Mutating a minibinder against Photosystem I P700 chlorophyll a apoprotein A2

The target is bacterial Photosystem I P700 chlorophyll a apoprotein A2.

Target sequence: MPVPVSEKVTYAADAFFDFDKATLKPEAKSKLDDLASKIAGLNLEVVIAVGHTDSVGSDAYNQKLSLRRSEAVKAYLESKGIEKNRIYTEGKGEKQPVADNKTADGRAKNRRTEIEVVGTRTKK

Starting binder sequence: SVSEQIDAFLERLGGEVRAALDDPDEAQRRLPIYVLRAQVRFRDIVAASRRGEVEPEAAARLRDITELLIEVATRFREPEAEDAARELLRRFR

Co-folded model of the target and the binder:
């Protein structure tokens, strides 16, 4: 039986994007190159990219920003050979915090992009 | 083999969707992802079937999973996931 793989990696949004932008920084591209290399070793089912913000700004604005950010990740992974119809993107805006939005440290943790890779591998 | 890979994907997806029937938080968070995975599997099965690489039973299993997705989406009032799963189900006709 092929061995199931489900791995979730969280990237700080500040490491991937400039403030209020969805253009990937060179550091982000390097990290996504590493991810794309790992995906190439799998029988890929789907990649799931979900953008998140902190609570600063309106819900509508943050929803759009988080979606644009996950779409930028999708476009980059597609450019590395991953089929676009296997990449799901979602922007959750500020609706799924993982830390306290009342503190700067908590807001930094909430500003993130989560990428989940689902697939199988054959035996080593 | 392509057939073994498809079977593994179907078994995994089916198990996860069945578990979501009893877990409304999981269903609400994951249903769009489960529908996407079903859509991807449909494309994989169609492509493999054109090459003679899968048995007709794979399509029947995916149809059953898609019907279960509709049940979960209806139970937990997820109309977007329900619509997408019904759209996929029409492809099996």
């Amino acid at each position: 039986m092929p061995v199931p793989v489900s791995e979730k990696v969280t990237y700080a949004a500040d490491a991937f994007f400039d403030f209020d932008k969805a253009t990937l920084k060179p550091e982000a591209k390097s990290k996504l190159d590493d991810l794309a290399s790992k995906i190439a070793g799998l029988n890929l089912e789907v990649v799931i990219a979900v953008g998140h913000t902190d609570s600063v700004g309106s819900d509508a604005y943050n929803q759009k920003l988080s979606l644009r950010r996950s779409e930028a990740v999708k476009a980059y992974l597609e450019s590395k050979g991953i089929e676009k119809n296997r990449i799901y993107t979602e922007g959750k805006g500020e609706k799924q915090p993982v830390a306290d939005n009342k503190t700067a440290d908590g807001r930094a943790k909430n500003r993130r992009t989560e990428i989940e890779v689902v697939g199988t591998r054959t035996k080593k | 083999s392509v057939s073994e890979q498809i079977d593994a994907f179907l078994e995994r997806l089916g198990g996860e969707v069945r578990a979501a029937l009893d877990d409304p938080d999981e269903a609400q968070r994951r249903l769009p992802i489960y529908v996407l995975r079903a859509q991807v599997r449909f494309r994989d099965i169609v492509a493999a079937s054109r090459r003679g690489e899968v048995e007709p039973e794979a399509a029947a299993r995916l149809r059953d999973i898609t019907e279960l997705l509709i049940e979960v989406a209806t139970r937990f009032r997820e109309p977007e996931a329900e619509d997408a799963a019904r759209e996929l189900l029409r492809r099996f006709r």

All structures and binding effects described here are predicted by computation, and none has been measured.

1. What does R37M, in the binder's second helix, do to the starting design? Result: Predicted affinity is essentially unchanged. R37 lies against target E45 and V46 and forms a salt bridge with E45, whereas methionine keeps only the V46 contact. This salt bridge appears dispensable, perhaps because binder R41 also pairs with E45. The starting design remains the running best.

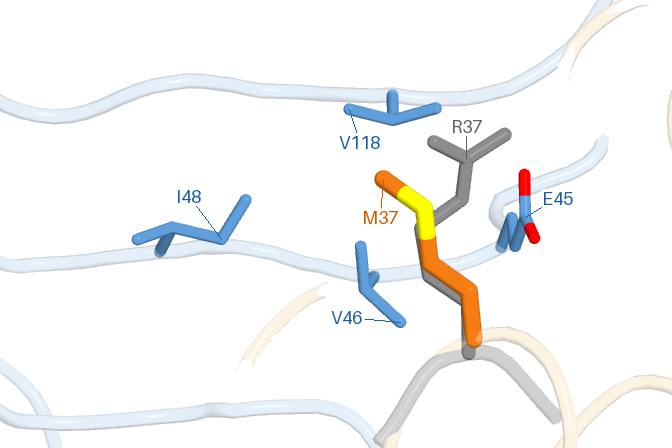
R37M near target E45, V46, I48 and V118, with the old side chain in gray, the new one in orange and target residues in blue. In every panel, a dashed line is a polar contact in that particular model; some don't hold up in repeat predictions, and the text doesn't count them.

2. How does the binder respond to R30Q, which removes a positive charge from helix 2? Result: Computed binding goes down. R30 forms a salt bridge with E116 on a target strand, and with glutamine the binder cannot be placed reliably. The shorter, neutral side chain cannot make that charge pair, a likely reason for the decline. R30 stays.

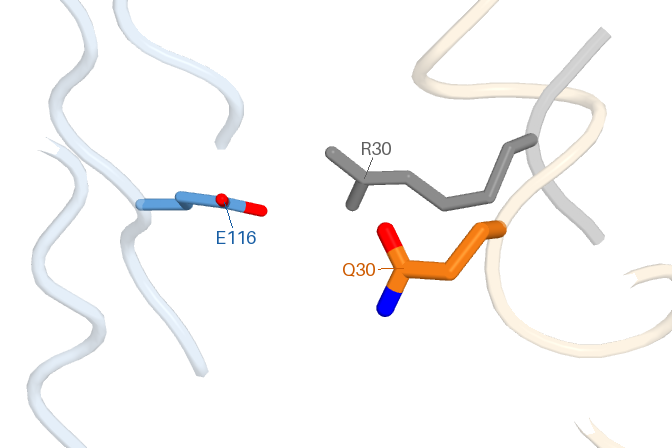
R30Q beside target E116.

3. What follows when D44I trades an acid in helix 2 for a branched hydrophobic residue? Result: Predicted affinity decreases sharply. D44 pairs with R86 on a target helix, and the variant has no dependable bound arrangement. Isoleucine offers nothing to the arginine's charged tip, which suggests that the aspartate helps anchor the binder. The mutation is dropped.

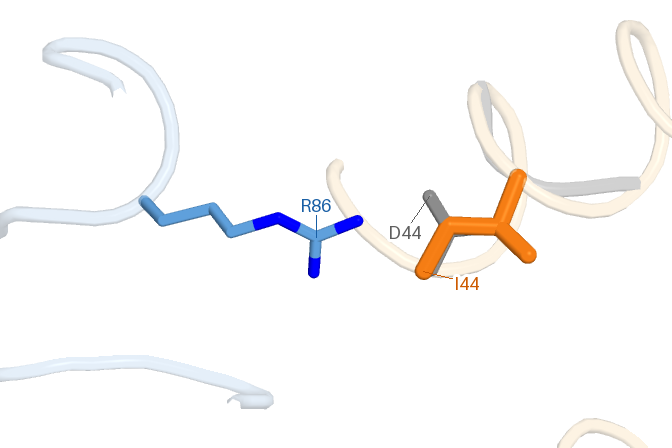
D44I beside target R86, with the variant laid onto the earlier design's pose.

4. L36F puts an aromatic ring in helix 2. What is the effect? Result: The modelled interface improves greatly. Leucine rests on target V46 and Y88, and phenylalanine keeps both while also reaching R86 and I87. The broad, flat ring probably fills this patch more completely. Elsewhere, binder R29 gains contact with target Q96 and binder V40 with target V46, while binder A8 and R37 stop packing against target P2 and E45, respectively. L36F is carried forward in the new running best.

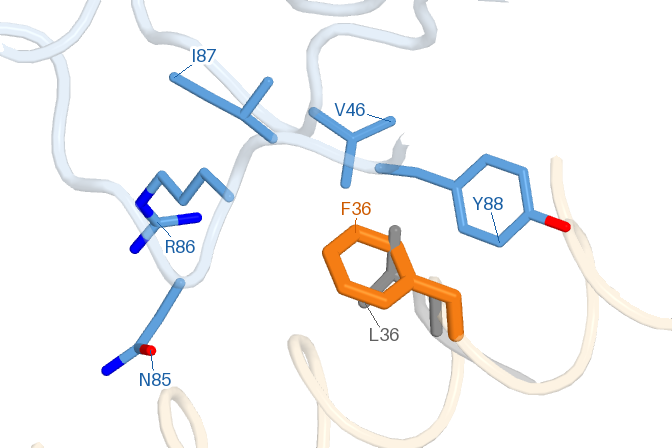
L36F among target V46, N85, R86, I87 and Y88.

5. How do F9W in helix 1 and F36W and R37I in helix 2 fare together? Result: Predicted affinity is lower than for the running best. At binder position 9, tryptophan keeps target E45 but loses G119 and T120. W36 retains the phenylalanine's partners and adds target N85, while I37 keeps target V46 but gives up the E45 salt bridge. Binder V40 also loses target V46 and R86. The larger rings may disturb nearby packing, but no mutation can be blamed individually, and none is kept.

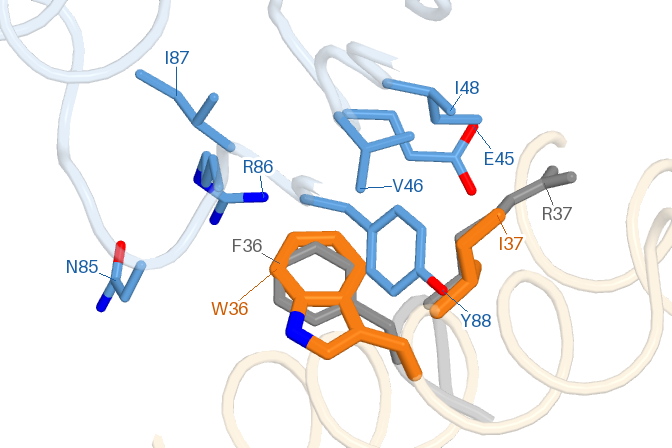
F36W and R37I with target residues including E45, V46, N85 and Y88.

6. Does adding a hydroxyl to helix 1 with A8S make a difference? Result: Computed binding holds about level. Alanine and serine both merely graze target T120, so exchanging these small side chains seems to matter little. The running best keeps A8.

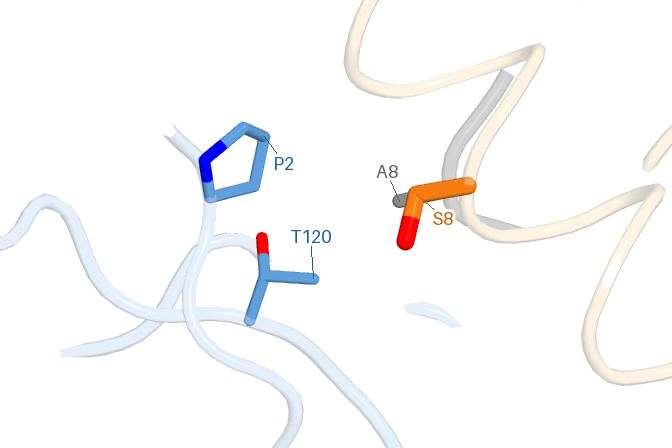
A8S near target P2 and T120.

7. What happens when F9Y in helix 1 joins R29Q and V40D in helix 2? Result: The modelled interface deteriorates severely. In the running best, F9 contacts target E45, G119 and T120, R29 contacts target Q96, and V40 contacts target V46 and R86. The variant's placement is too uncertain to assign new contacts. A charged aspartate against the nonpolar V46 could be costly, though this round cannot separate it from the other mutations. All are discarded.

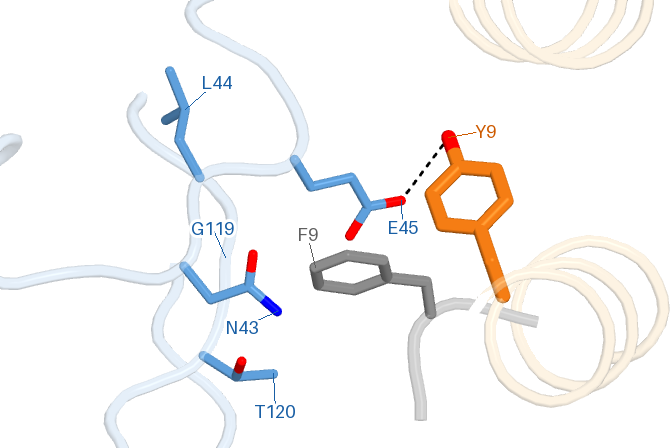
F9Y with target N43, L44, E45, G119 and T120.

8. Which way does the prediction move with L21R in helix 1 plus E26L and R29E in helix 2? Result: Predicted affinity increases. Binder positions 21 and 26 have no consistent target contact before or after. Position 29 exchanges packing against target Q96 for a faint touch on K92 in a target loop, and binder F9 loses target G119 and T120. A glutamate near a lysine may be electrostatically helpful, but the contacts do not clearly explain the gain or show which mutation supplies it. All three enter the running best.

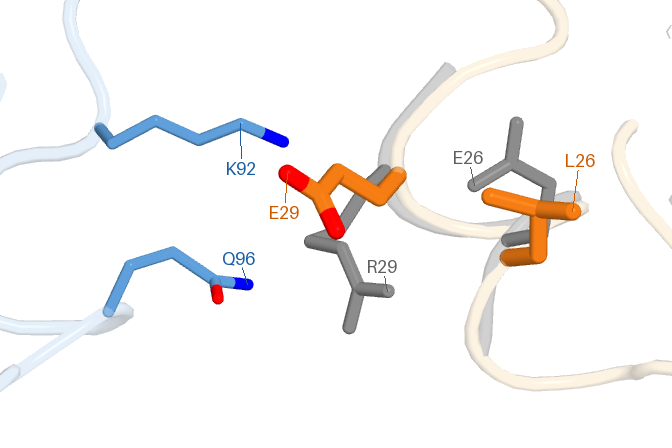
R29E and E26L with target K92 and Q96.

9. V40Q gives helix 2 a longer, polar side chain. How does it compare? Result: Computed binding goes down. Valine sits against target V46 and R86, whereas glutamine meets N85 instead. Binder R41 loses its packing and salt bridge with target E45, although binder R12 picks up target E45, V118 and the G119 backbone. The compact, nonpolar valine appears to seat this part of the helix better, and it is retained.

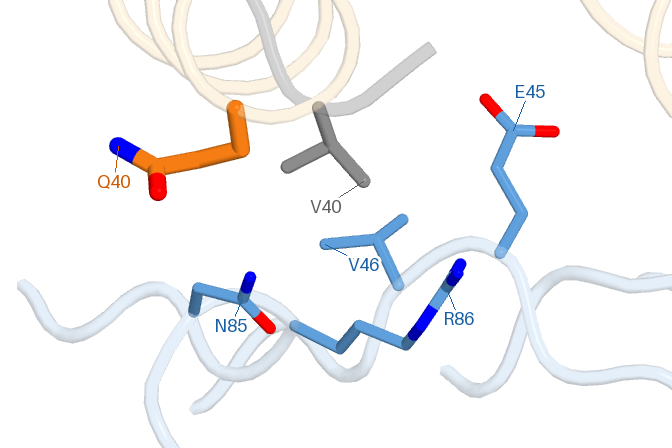
V40Q with target E45, V46, N85 and R86.

10. What comes of placing proline in helix 2 with R41P? Result: Predicted affinity is much lower. R41 lies along target E45 and forms a salt bridge with it, while proline makes no lasting contact. Binder V40 also loses target V46. Proline lacks a backbone amide hydrogen, so it may distort the helix as well as remove the charge pair. Neither relief from the like charge of target R86 nor new contacts from binder R12 to target V118 and G119 make up for this. R41 stays.

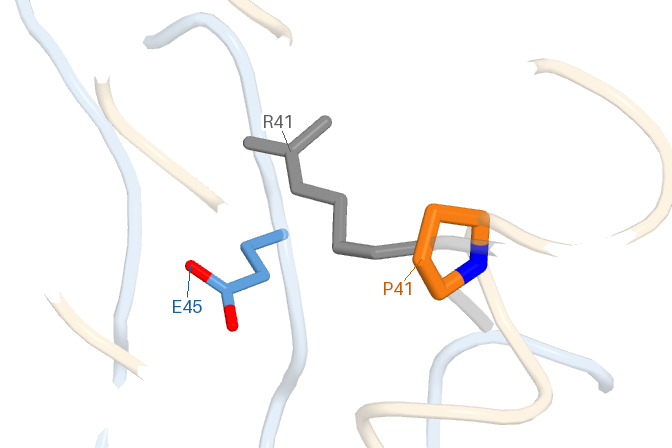
R41P beside target E45.

11. What if L26E, E29R and F36L return three helix 2 positions to their starting residues? Result: Computed binding goes down steeply. Position 26 still has no stable partner, and position 29 shifts its light touch from target K92 to Q96. L36 keeps target V46 and Y88 but no longer reaches R86 or I87. Binder V40 loses target V46, and binder R41 loses its salt bridge to target E45, although binder R37 gains packing there. Round 4 makes the missing ring the leading suspect. The running best is unchanged.

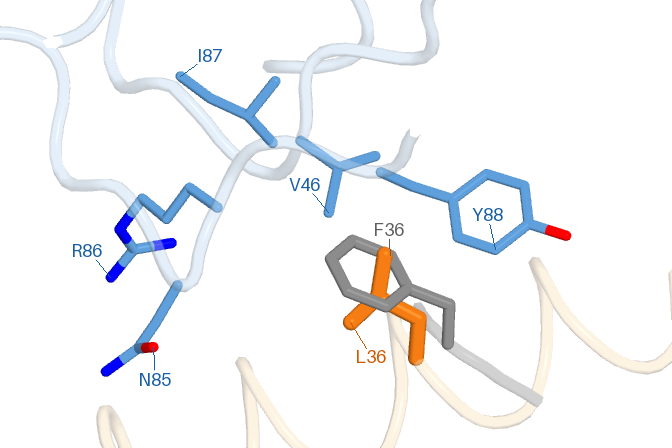
F36L among target V46, N85, R86, I87 and Y88.

12. How does F36I, a change from aromatic to branched aliphatic in helix 2, turn out? Result: There is a large decrease in predicted affinity. Of target V46, R86, I87 and Y88, isoleucine contacts only Y88, and binder V40 loses target R86. Added packing by binder F9 and R37 does not compensate. Hydrophobicity alone seems insufficient without the ring's reach and shape, so F36 remains.

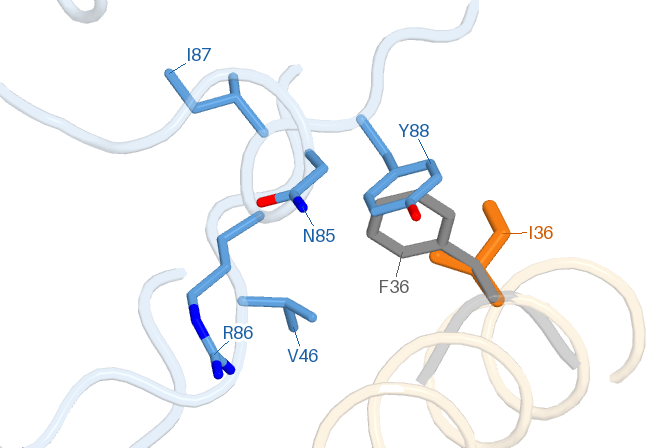
F36I with target V46, N85, R86, I87 and Y88.

13. What does F36L do alone, with the rest of helix 2 left as in the running best? Result: The modelled interface deteriorates markedly. Leucine holds target Y88 but loses V46, R86 and I87. Nearby packing shifts too: target Y88 loses binder I33 and gains binder V40, while binder R37 settles against target E45. Removing the ring is therefore enough for a large predicted loss, without the other mutations of round 11. The variant is set aside.

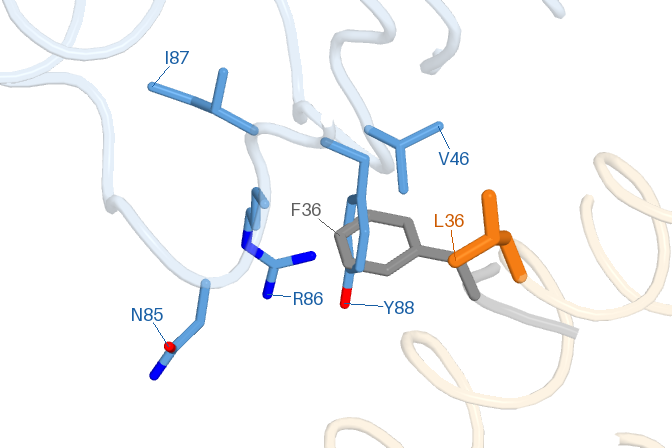
F36L shown against target V46, N85, R86, I87 and Y88.

14. D44E lengthens an acidic side chain in helix 2 by one methylene group. What is the outcome? Result: Predicted affinity is far lower. Both aspartate and glutamate form a salt bridge with target R86, so the contacts do not explain the drop. The longer, more flexible side chain may make that pair with less favorable geometry. Together with round 3, this suggests that both length and charge matter, and D44 is kept.

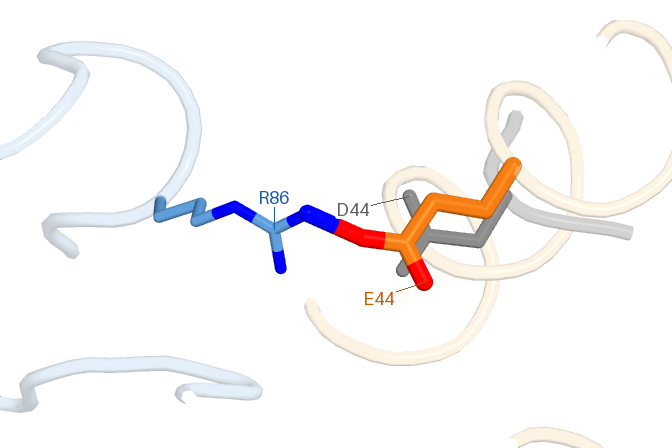
D44E beside target R86.

15. How does helix 2 respond to I33W, R37H and R41K at once? Result: Computed binding goes down by a wide margin. In the running best, I33 rests on target I48 and Y88, while binder R37 and R41 both form salt bridges with target E45. No trustworthy bound structure emerges for the variant. Tryptophan may crowd its site, and replacing both arginines may weaken the pairing with E45, but these effects cannot be told apart. None of the mutations is adopted.

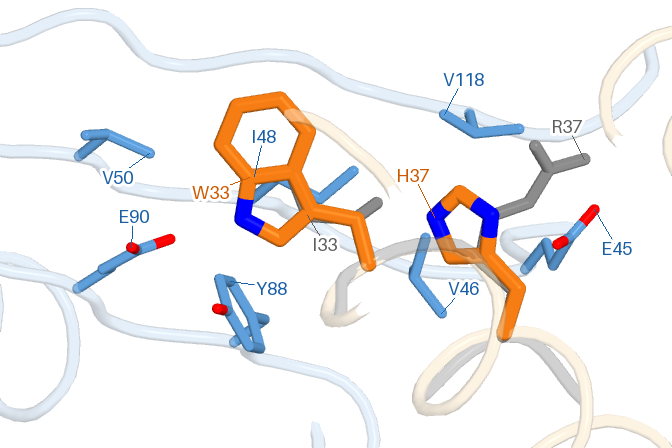
I33W and R37H near target E45, V46, I48 and Y88, with the variant laid onto the earlier design's pose.

16. What is the effect of trimming a helix 2 side chain with V40A? Result: Predicted affinity decreases. Alanine gives up the packing against target V46 and R86 and only brushes N85. As in round 9, binder R41 loses target E45 while binder R12 pairs with it. Binder Q5 gains a hydrogen bond to target N43, and binder A8 meets target P2, without offsetting the loss. Alanine is probably too small to fill the space, so V40 stays.

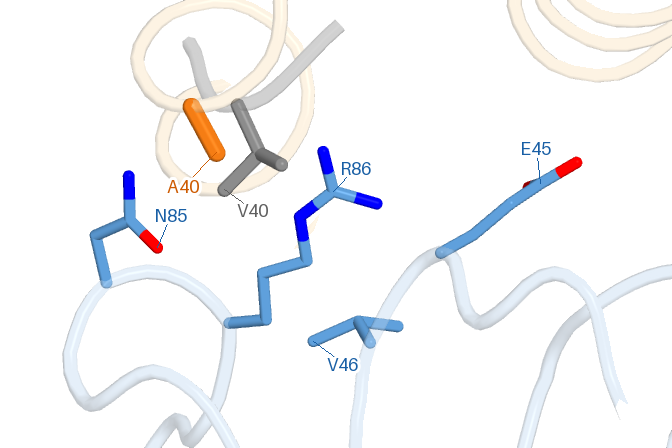
V40A with target E45, V46, N85 and R86.

17. Where does combining R12Y in helix 1 with E29Q and R43K in helix 2 lead? Result: The modelled interface deteriorates. Y12 keeps a hydrogen bond to target S6 and lies against P4, S6 and V118, but loses the arginine's bond to the V5 backbone. Q29 contacts target Q96 instead of grazing K92, and binder F9 regains target G119 and T120. K43 only skims target N85, whose backbone accepts a hydrogen bond from R43. The lost backbone bonds may outweigh the added packing, though no mutation is tested alone. The set is rejected.

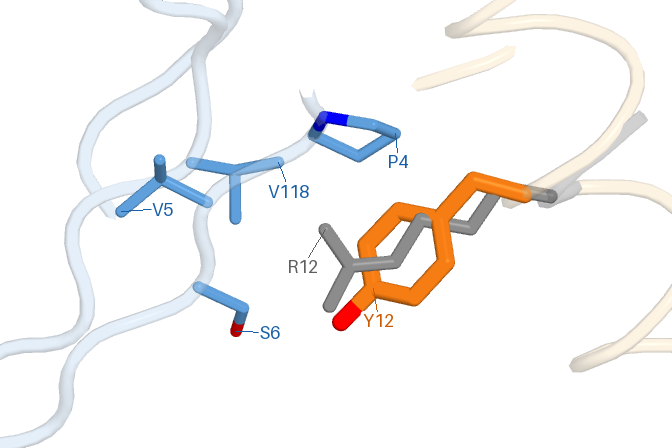
R12Y with target P4, V5, S6 and V118.

18. How does Q5H, near the start of helix 1, affect the design? Result: Predicted affinity is lower. Histidine preserves the contacts with target P2 and N43 and adds hydrogen bonds to T120 and T122, while binder F9 regains target T120. These contacts leave the decline unexplained. In general, exposed hydrogen bonds compete with water and need not bring a net benefit. Q5 is retained.

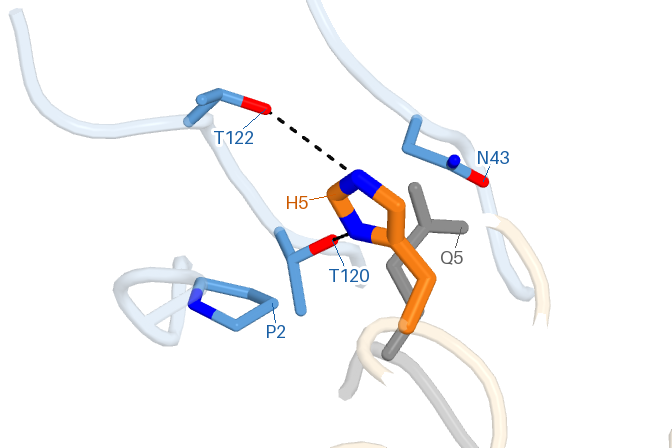
Q5H with target P2, N43, T120 and T122.

19. What happens when R41Y puts a neutral aromatic residue in helix 2? Result: Computed binding goes down. Tyrosine still lies against target E45 and removes a like charge near target R86, but a hydrogen bond replaces the salt bridge. Binder R12 gains bonds to target E45 and the G119 backbone, and binder F9 gains target T120. A charge pair made from position 41 appears more useful than these substitutes, and the running best keeps R41.

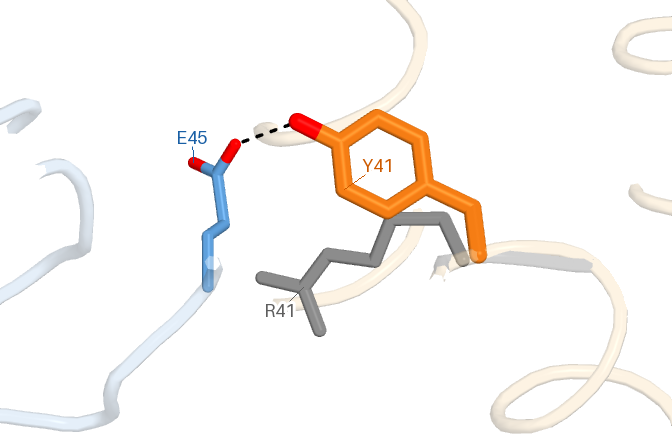
R41Y beside target E45.

The overall best design is the one from round 8, which carries L21R, E26L, R29E and L36F. Its predicted affinity is much higher than that of the starting design, and its interface is modelled with confidence.

Final binder sequence: SVSEQIDAFLERLGGEVRAARDDPDLAQERLPIYVFRAQVRFRDIVAASRRGEVEPEAAARLRDITELLIEVATRFREPEAEDAARELLRRFR

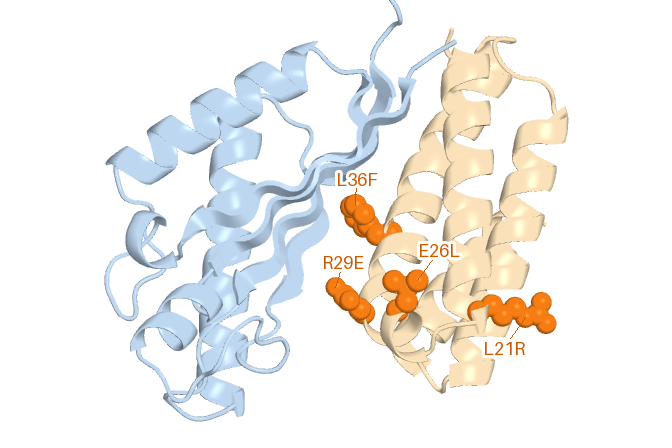
The whole final complex, with the target in pale blue, the binder in pale orange and side chains that differ from the start as orange spheres.

Against this target, the predictions favor a binder whose second helix presents a closely fitted hydrophobic center flanked by charged residues. Phenylalanine at position 36 is the clearest preference, spanning target V46, R86, I87 and Y88. Beside it, valine suits position 40 better than alanine or glutamine. Binder I33 covers target I48 and Y88, though it is never varied alone. Around this center, the favored charges are aspartate at 44 for target R86, arginine at 30 for target E116, and arginine at 41 for target E45. In helix 1, glutamine is preferred to histidine at position 5. Support for keeping binder R12 and R43, and for R21, L26 and E29, comes only from combined mutations, while position 8 tolerates serine and position 37 methionine.

The predictions most strongly disfavor leucine or isoleucine at 36, proline at 41, and isoleucine or even glutamate at 44. They also caution against judging a mutation by added contacts alone.